Client: The target is a SnoaL-like domain-containing protein from Acidiphilium: MDNRTPDRSPSHLADAAKVFAAIDRQDAAAFASLFANNGMFVFGNAAPVIGPAAIRAAVTAFFAAIRELRHDIIDVWHVGDSVITQLTVLYRRRDGSVVSLPAATIWRVSDLGITDYRIYADLAPLVAPSD

The starting minibinder is: MSLREELAEKGPGFSAIRLYFFLREIERRYASGELSFDEAAEIYEEALDYFERLGGEPAFREMYEAFKASR

A model of the two together, with the target as the first chain:
């Protein structure tokens, strides 16, 4: 598969390292393109974002709000259509401060793309002011 | 929830990450029926105008356009 062409095959969408690599390089277009047309993105308690165009916009805004992020995969499970990941996610904020959070991210794969992608994390340390 | 109250409370130091999640919360309150679309749009516009005076990011305007389109 050419890395410049989005790969929406089920095996690629189930490959957590590849999905997170798109996010960690802050490629909002590549990440959003993985979603089915009615696919849903949920980040913590925030409102669900529906569809690739809205997901790209929301994710682009989030990337603009930080300097860097990195997913460290602790473990991955595949159960039916679901990919279940246990993570530590590091965020570098625009003031240079670093916040590292335990997280779980779970998504479902279909022939049409990711149908839902849910990030479970306590985001309070990320949104708190820097000292 | 009041945008003016939150912006007054969080004033100078209001960060891009806090703005991002504040706007996502406004969208959630619209989706739950707690806010009408016109109420959510007014809050969104005020927050973006304030943030842009501080040298803010065009990406938040694009997020707002996507919110309006998803209505």
């Amino acid at each position: 598969m050419d890395n410049r062409t989005p790969d929406r095959s089920p095996s690629h969408l189930a490959d957590a390292a590849k999905v997170f690599a798109a996010i960690d390089r802050q490629d909002a277009a590549a990440f959003a393109s993985l979603f089915a047309n009615n696919g849903m993105f949920v980040f913590g308690n925030a409102a669900p974002v529906i569809g690739p165009a809205a997901i790209r916009a929301a994710v682009t805004a989030f990337f603009a709000a930080i300097r860097e992020l990195r997913h460290d995969i602790i473990d991955v499970w595949h159960v039916g259509d679901s990919v279940i990941t246990q993570l530590t996610v590091l965020y570098r904020r625009r003031d240079g401060s670093v916040v590292s959070l335990p997280a779980a991210t779970i998504w479902r794969v279909s022939d049409l793309g990711i149908t839902d992608y849910r990030i479970y994390a306590d985001l309070a340390p990320l949104v708190a002011p820097s000292d | 929830m009041s945008l003016r109250e939150e912006l007054a409370e969080k004033g100078p130091g209001f960060s891009a990450i806090r703005l991002y999640f504040f706007l996502r919360e406004i969208e959630r309150r619209y989706a739950s029926g707690e806010l009408s679309f016109d109420e959510a749009a007014e809050i969104y516009e005020e927050a973006l105008d304030y943030f842009e005076r501080l040298g803010g990011e065009p990406a938040f305007r694009e997020m707002y356009e996507a919110f309006k389109a998803s209505r």

Consultant: The structures and binding effects here are model predictions, so experiments might show something different.

Client: What does Y20H do in the binder's helix 2?

Consultant: It is predicted to diminish binding sharply. Y20 lies against target A61 and F62 and hydrogen-bonds to the backbone of A58. Histidine touches A58 and F62 but loses A61 and the bond. A smaller, more polar ring probably suits this hydrophobic patch poorly.

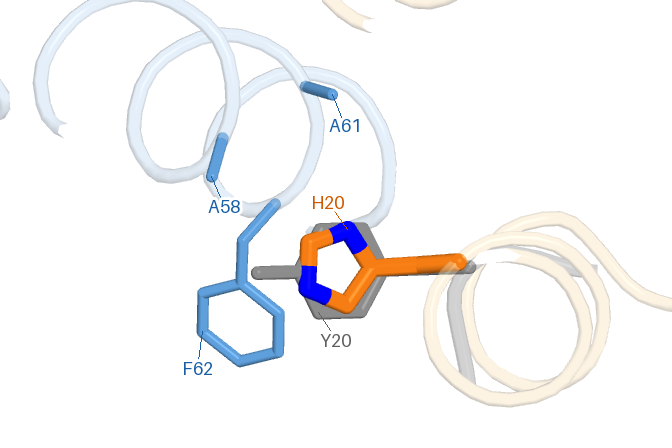
Y20H near target A58, A61 and F62, with the old side chain gray, the new one orange and target residues blue. Here and below, any dashes link polar atoms that lie close in one sampled model; only those that persist from model to model count as bonds in the text.

Client: And A59G, in helix 4?

Consultant: The modelled interaction gets weaker. Alanine's methyl rests on target T60, whereas glycine only grazes A61. Glycine may also loosen the helix.

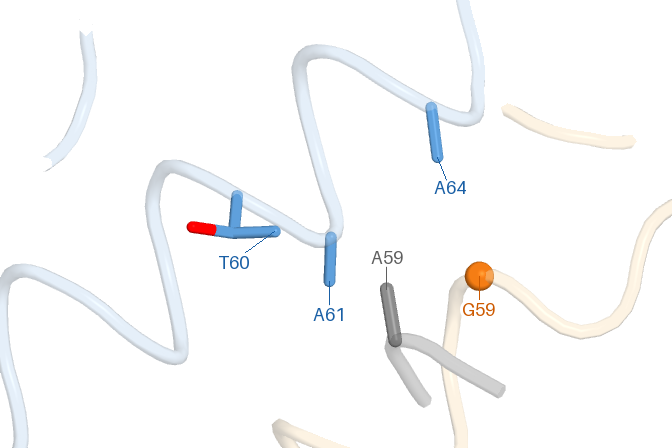
A59G beside target T60, A61 and A64.

Client: What about A16E and R18F in helix 2, with M63F in helix 4?

Consultant: Predicted affinity decreases greatly. E16 adds a salt bridge to target R94, and F63 adds target A57 to methionine's contacts with A58 and A61. However, F18 largely gives up arginine's contact with target V127. No single change can be blamed.

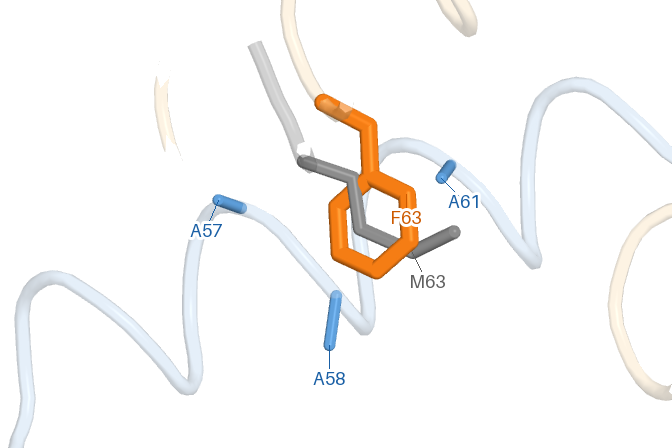
M63F with target A57, A58 and A61.

Client: How does R28D fare in helix 2?

Consultant: It is more likely to bind, by the model, and becomes the parent. Either side chain touches target A47. Elsewhere, binder G13 and F14 gain backbone hydrogen bonds to target R94 and R93, respectively, so the benefit may be indirect.

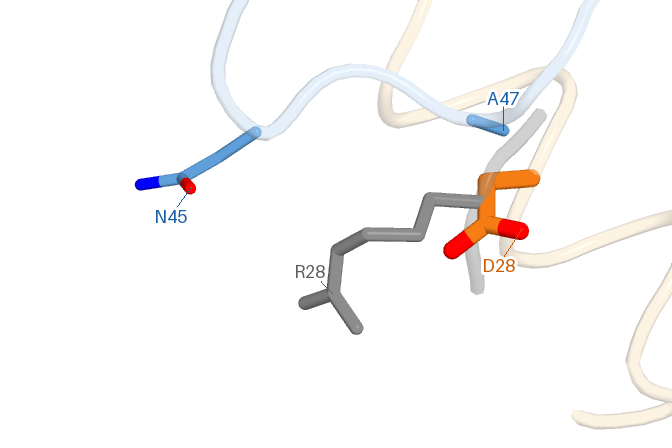
R28D near target N45 and A47.

Client: What happens with E57S, in the loop before helix 4?

Consultant: The modelled interaction gets much weaker. E57 has no steady contact in this parent, and serine just brushes target A64. The new hydrogen bonds from binder G13 and F14 disappear, which may contribute.

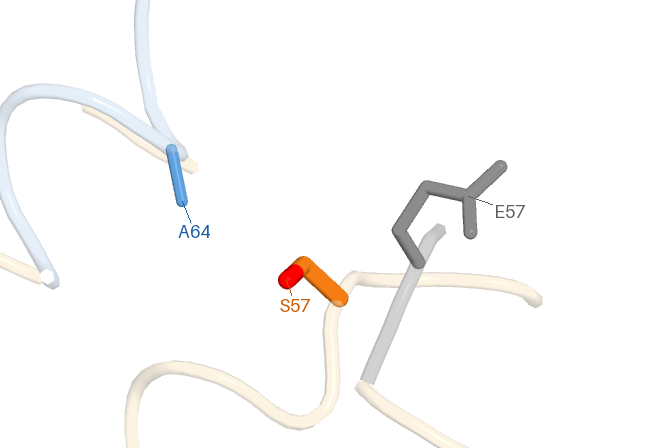
E57S beside target A64.

Client: Suppose we combine K10N in helix 1, I17V in helix 2 and E62S in helix 4?

Consultant: That is predicted to diminish binding. Valine keeps target A65 and L126 but loses I66, while binder positions 10 and 62 hardly meet the target either way. Hydrogen bonds to target R93 and V127 also vanish. The cause is unresolved.

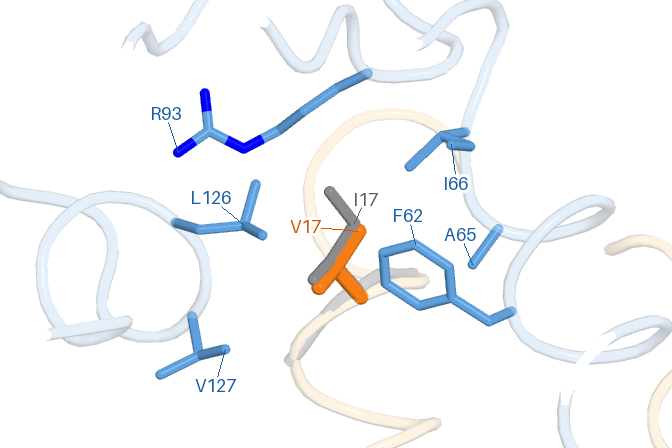
I17V among target F62, A65, I66, R93, L126 and V127.

Client: What about the loop changes F14M and S36T, with the reversal D28R?

Consultant: Predicted affinity increases, and this candidate is the new parent. M14 gives up phenylalanine's contacts with target R93 and D95, R28 still touches target A47, and position 36 makes no steady contact. Binder A59 gains target T60 and A61, and M63 gains A58. Helix 4 may sit better, though no one change earns the credit.

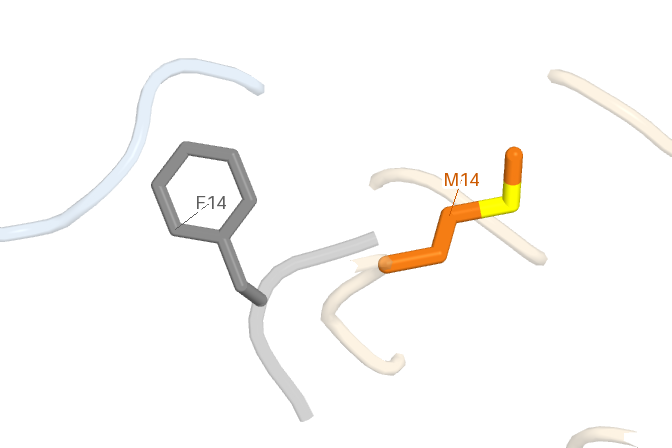
F14M, with the old binder laid onto the new pose and no target residue close enough to draw.

Client: And I17V with Y20F?

Consultant: Predicted affinity is about the same, so the parent stays. Valine loses target F62 but keeps A65 and L126. Phenylalanine retains target A61 and F62 without the bond to A58, suggesting that the ring matters more than tyrosine's hydroxyl.

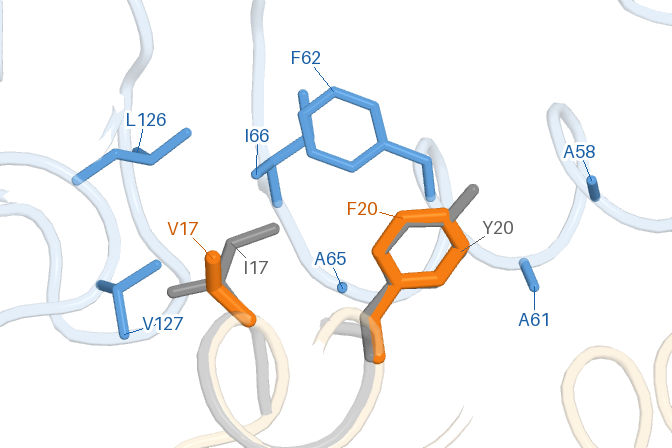
I17V and Y20F with target A58, A61, F62, A65, I66, L126 and V127.

Client: How do A16Q, I17F and, in helix 4, F60H do together?

Consultant: This candidate is far less likely to bind, by the model, which cannot place it reliably. In the parent, all three positions touch target A65. Extra bulk at 16 and 17, or polarity at 60, might disrupt that fit.

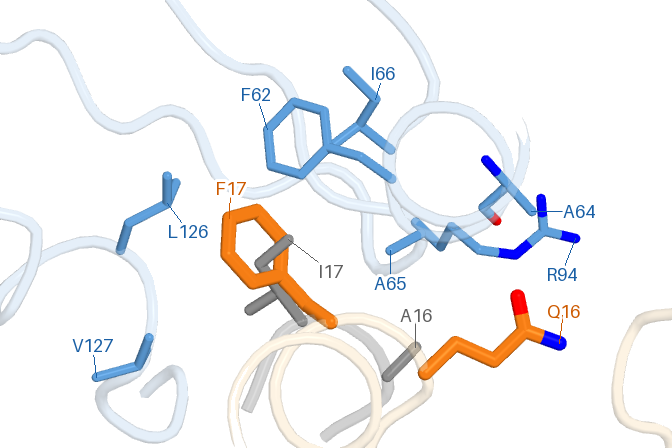
I17F and A16Q near target F62, A64, A65, I66, R94, L126 and V127.

Client: What does G13R do in the loop before helix 2?

Consultant: The modelled interaction hardly changes, and the parent is kept. Neither glycine nor arginine makes steady contact with the target.

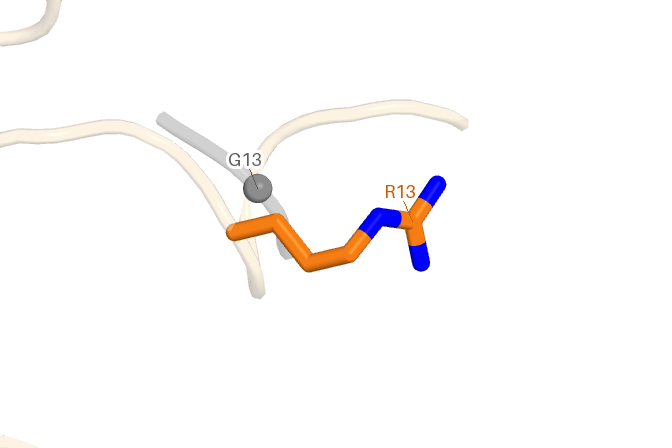
G13R, with no target residue close enough to draw.

Client: What about A16Y with A59F?

Consultant: Predicted affinity decreases. Y16 keeps alanine's contacts with target A65 and R94. F59 moves from target T60 and A61 to A64 and A65, while binder F60 loses A65. The new ring may compete with its neighbor.

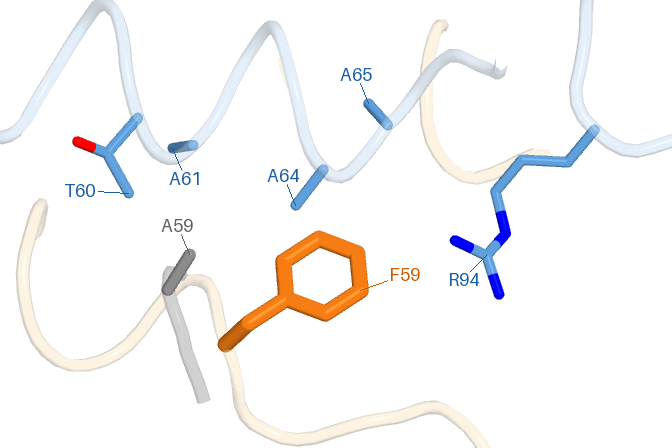
A59F with target T60, A61, A64, A65 and R94.

Client: And M63A?

Consultant: The modelled interaction gets weaker. Methionine reaches target A58 and A61, but alanine only skims A57 and A61. Those small target residues probably need a longer partner to cover them.

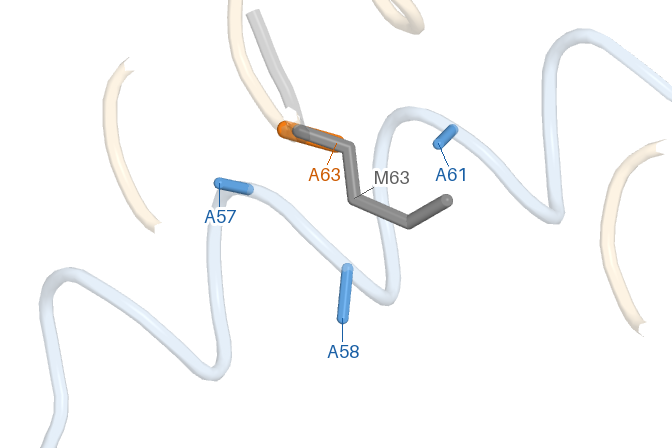
M63A facing target A57, A58 and A61.

Client: How does Y20W compare?

Consultant: It is about as likely to bind, by the model, so the parent stands. Tryptophan keeps tyrosine's contacts and hydrogen bond and also reaches target F43, while binder F21 loses target F62. A larger aromatic ring seems tolerated.

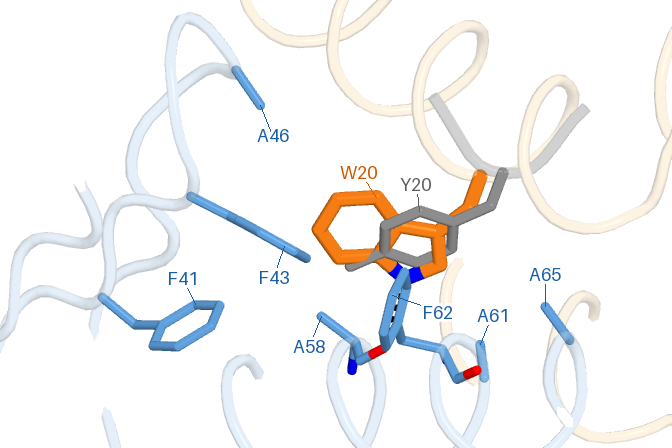
Y20W among target F41, F43, A46, A58, A61, F62 and A65.

Client: What if G13R comes with L54R, in helix 3?

Consultant: The pair is predicted to boost binding and is carried forward as the parent. Neither position has steady target contact before or after, so contacts do not explain it. Since G13R alone is neutral, L54R seems responsible, by itself or together with R13.

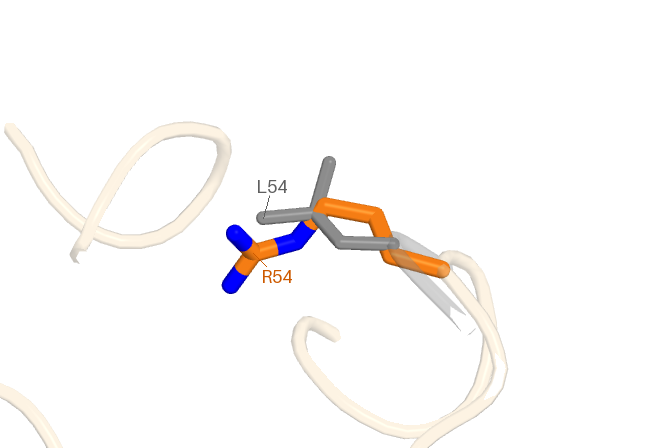
L54R, with no target residue close enough to draw.

Client: What about Y20E and F60L, with F51I in helix 3?

Consultant: Predicted affinity decreases steeply, and the binder adopts a different pose. E20 leaves target A58, A61 and F62 for a salt bridge with R70. L60 loses target A61 and A65, and I51 loses a faint touch on R94. A charge at 20 plausibly clashes with the hydrophobic patch, though it is not isolated here.

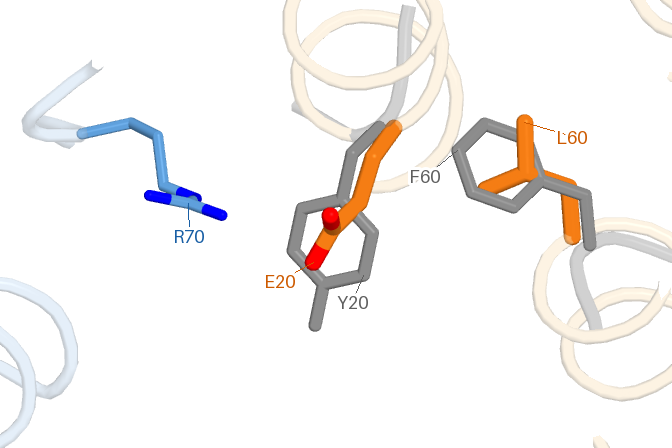
Y20E and F60L with target R70, the old binder laid onto the new pose.

Client: What does M63A do on this parent?

Consultant: Again it is predicted to diminish binding. Methionine's hold on target A58 and A61 gives way to glancing contact with A57 and A61, supporting the need for reach.

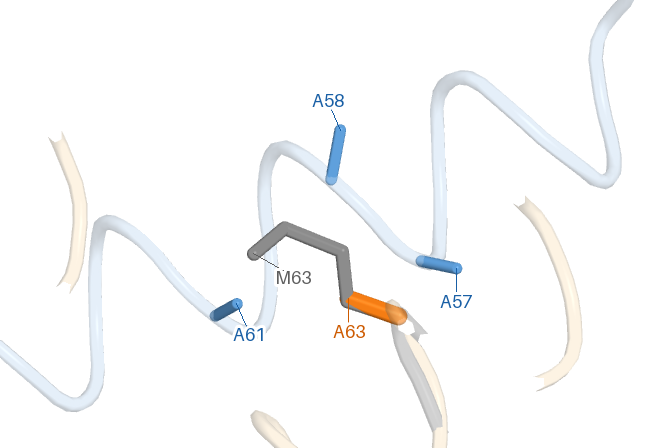
M63A near target A57, A58 and A61.

Client: And I17L and F21V in helix 2, with A59N?

Consultant: The modelled interaction gets far weaker. Leucine keeps isoleucine's contacts and adds target R93. V21 retains target V127 but loses F43, F62 and L123, and N59 loses T60 and A61. Removing the ring at 21 is a likely cause, but asparagine may share the blame.

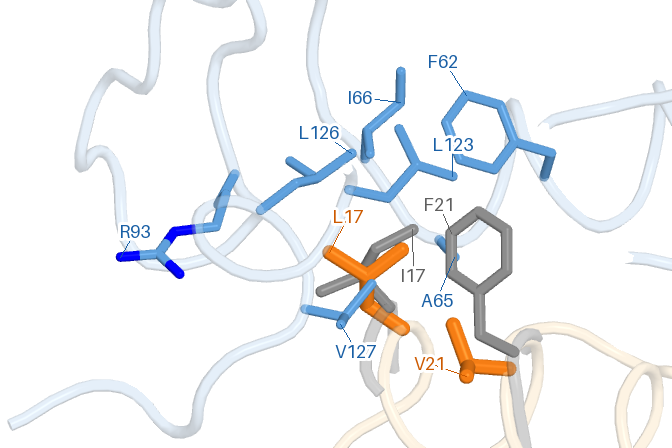
I17L and F21V with target F62, A65, I66, R93, L123, L126 and V127.

Client: How does F60W fare?

Consultant: It is less likely to bind, by the model. Tryptophan keeps target A61 and A65 and adds a hydrogen bond to A61's backbone, but binder I17 loses target F62 and picks up R93 and V127. The bigger ring may nudge helix 2 aside.

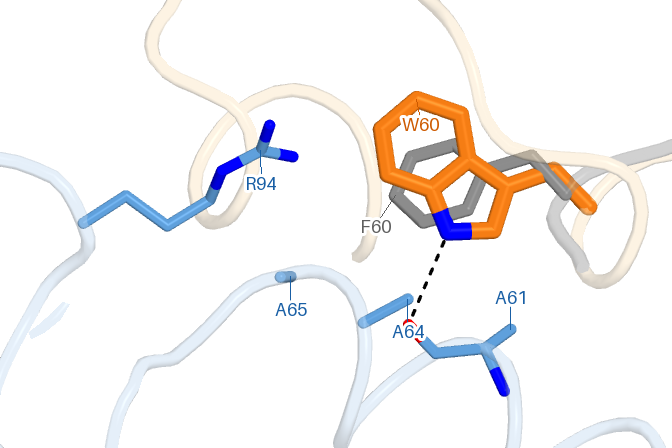
F60W beside target A61, A64, A65 and R94.

Client: What about A59V?

Consultant: Predicted affinity decreases. Valine trades target T60 and A61 for A64, while binder E57 loses A64 and F60 loses A65. Even a modest branch may be too bulky where the helices meet.

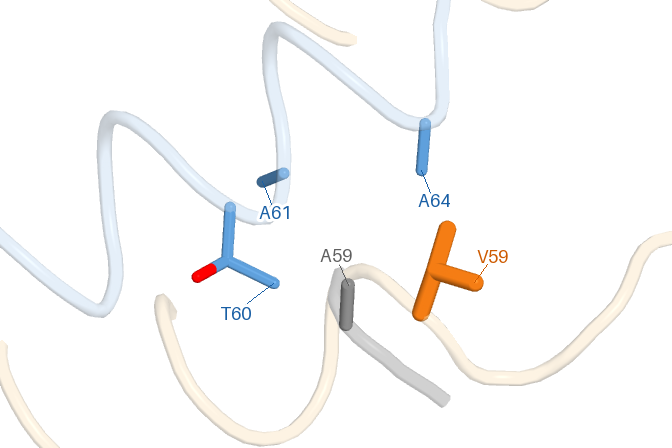
A59V near target T60, A61 and A64.

Client: Which design is best overall?

Consultant: The one carrying G13R, F14M, S36T and L54R. It has a confidently modelled interface and is far more likely to bind than the start, by the model. Its sequence is: MSLREELAEKGPRMSAIRLYFFLREIERRYASGELTFDEAAEIYEEALDYFERRGGEPAFREMYEAFKASR

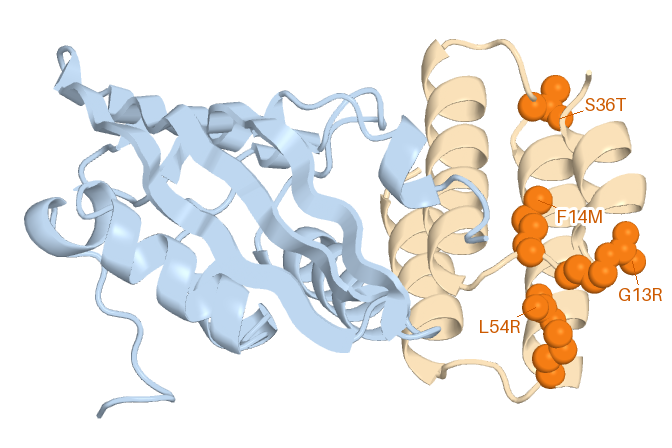
The final complex, with the target pale blue, the binder pale orange and side chains that differ from the start as orange spheres.

Client: So what does this target want from a binder?

Consultant: The predictions favor hydrophobic coverage from binder helices 2 and 4. Position 20 suits tyrosine, phenylalanine or tryptophan against target A61 and F62. Position 21 appears to need its ring against target F43, F62, L123 and V127, and 17 takes an aliphatic side chain near target A65 and L126.

Along the target's alanine-rich helix, they favor alanine at binder 59, phenylalanine at 60 and methionine's reach at 63. At the edges, binder R24 hydrogen-bonds to the backbone of target A47, and E57, worth keeping, forms a salt bridge with target R94.

They disfavor histidine and probably charge at 20, glycine or added bulk at 59, tryptophan at 60 and alanine at 63. An extra hydrogen bond or salt bridge does not guarantee a predicted gain, while positions without steady target contact can still be worth varying.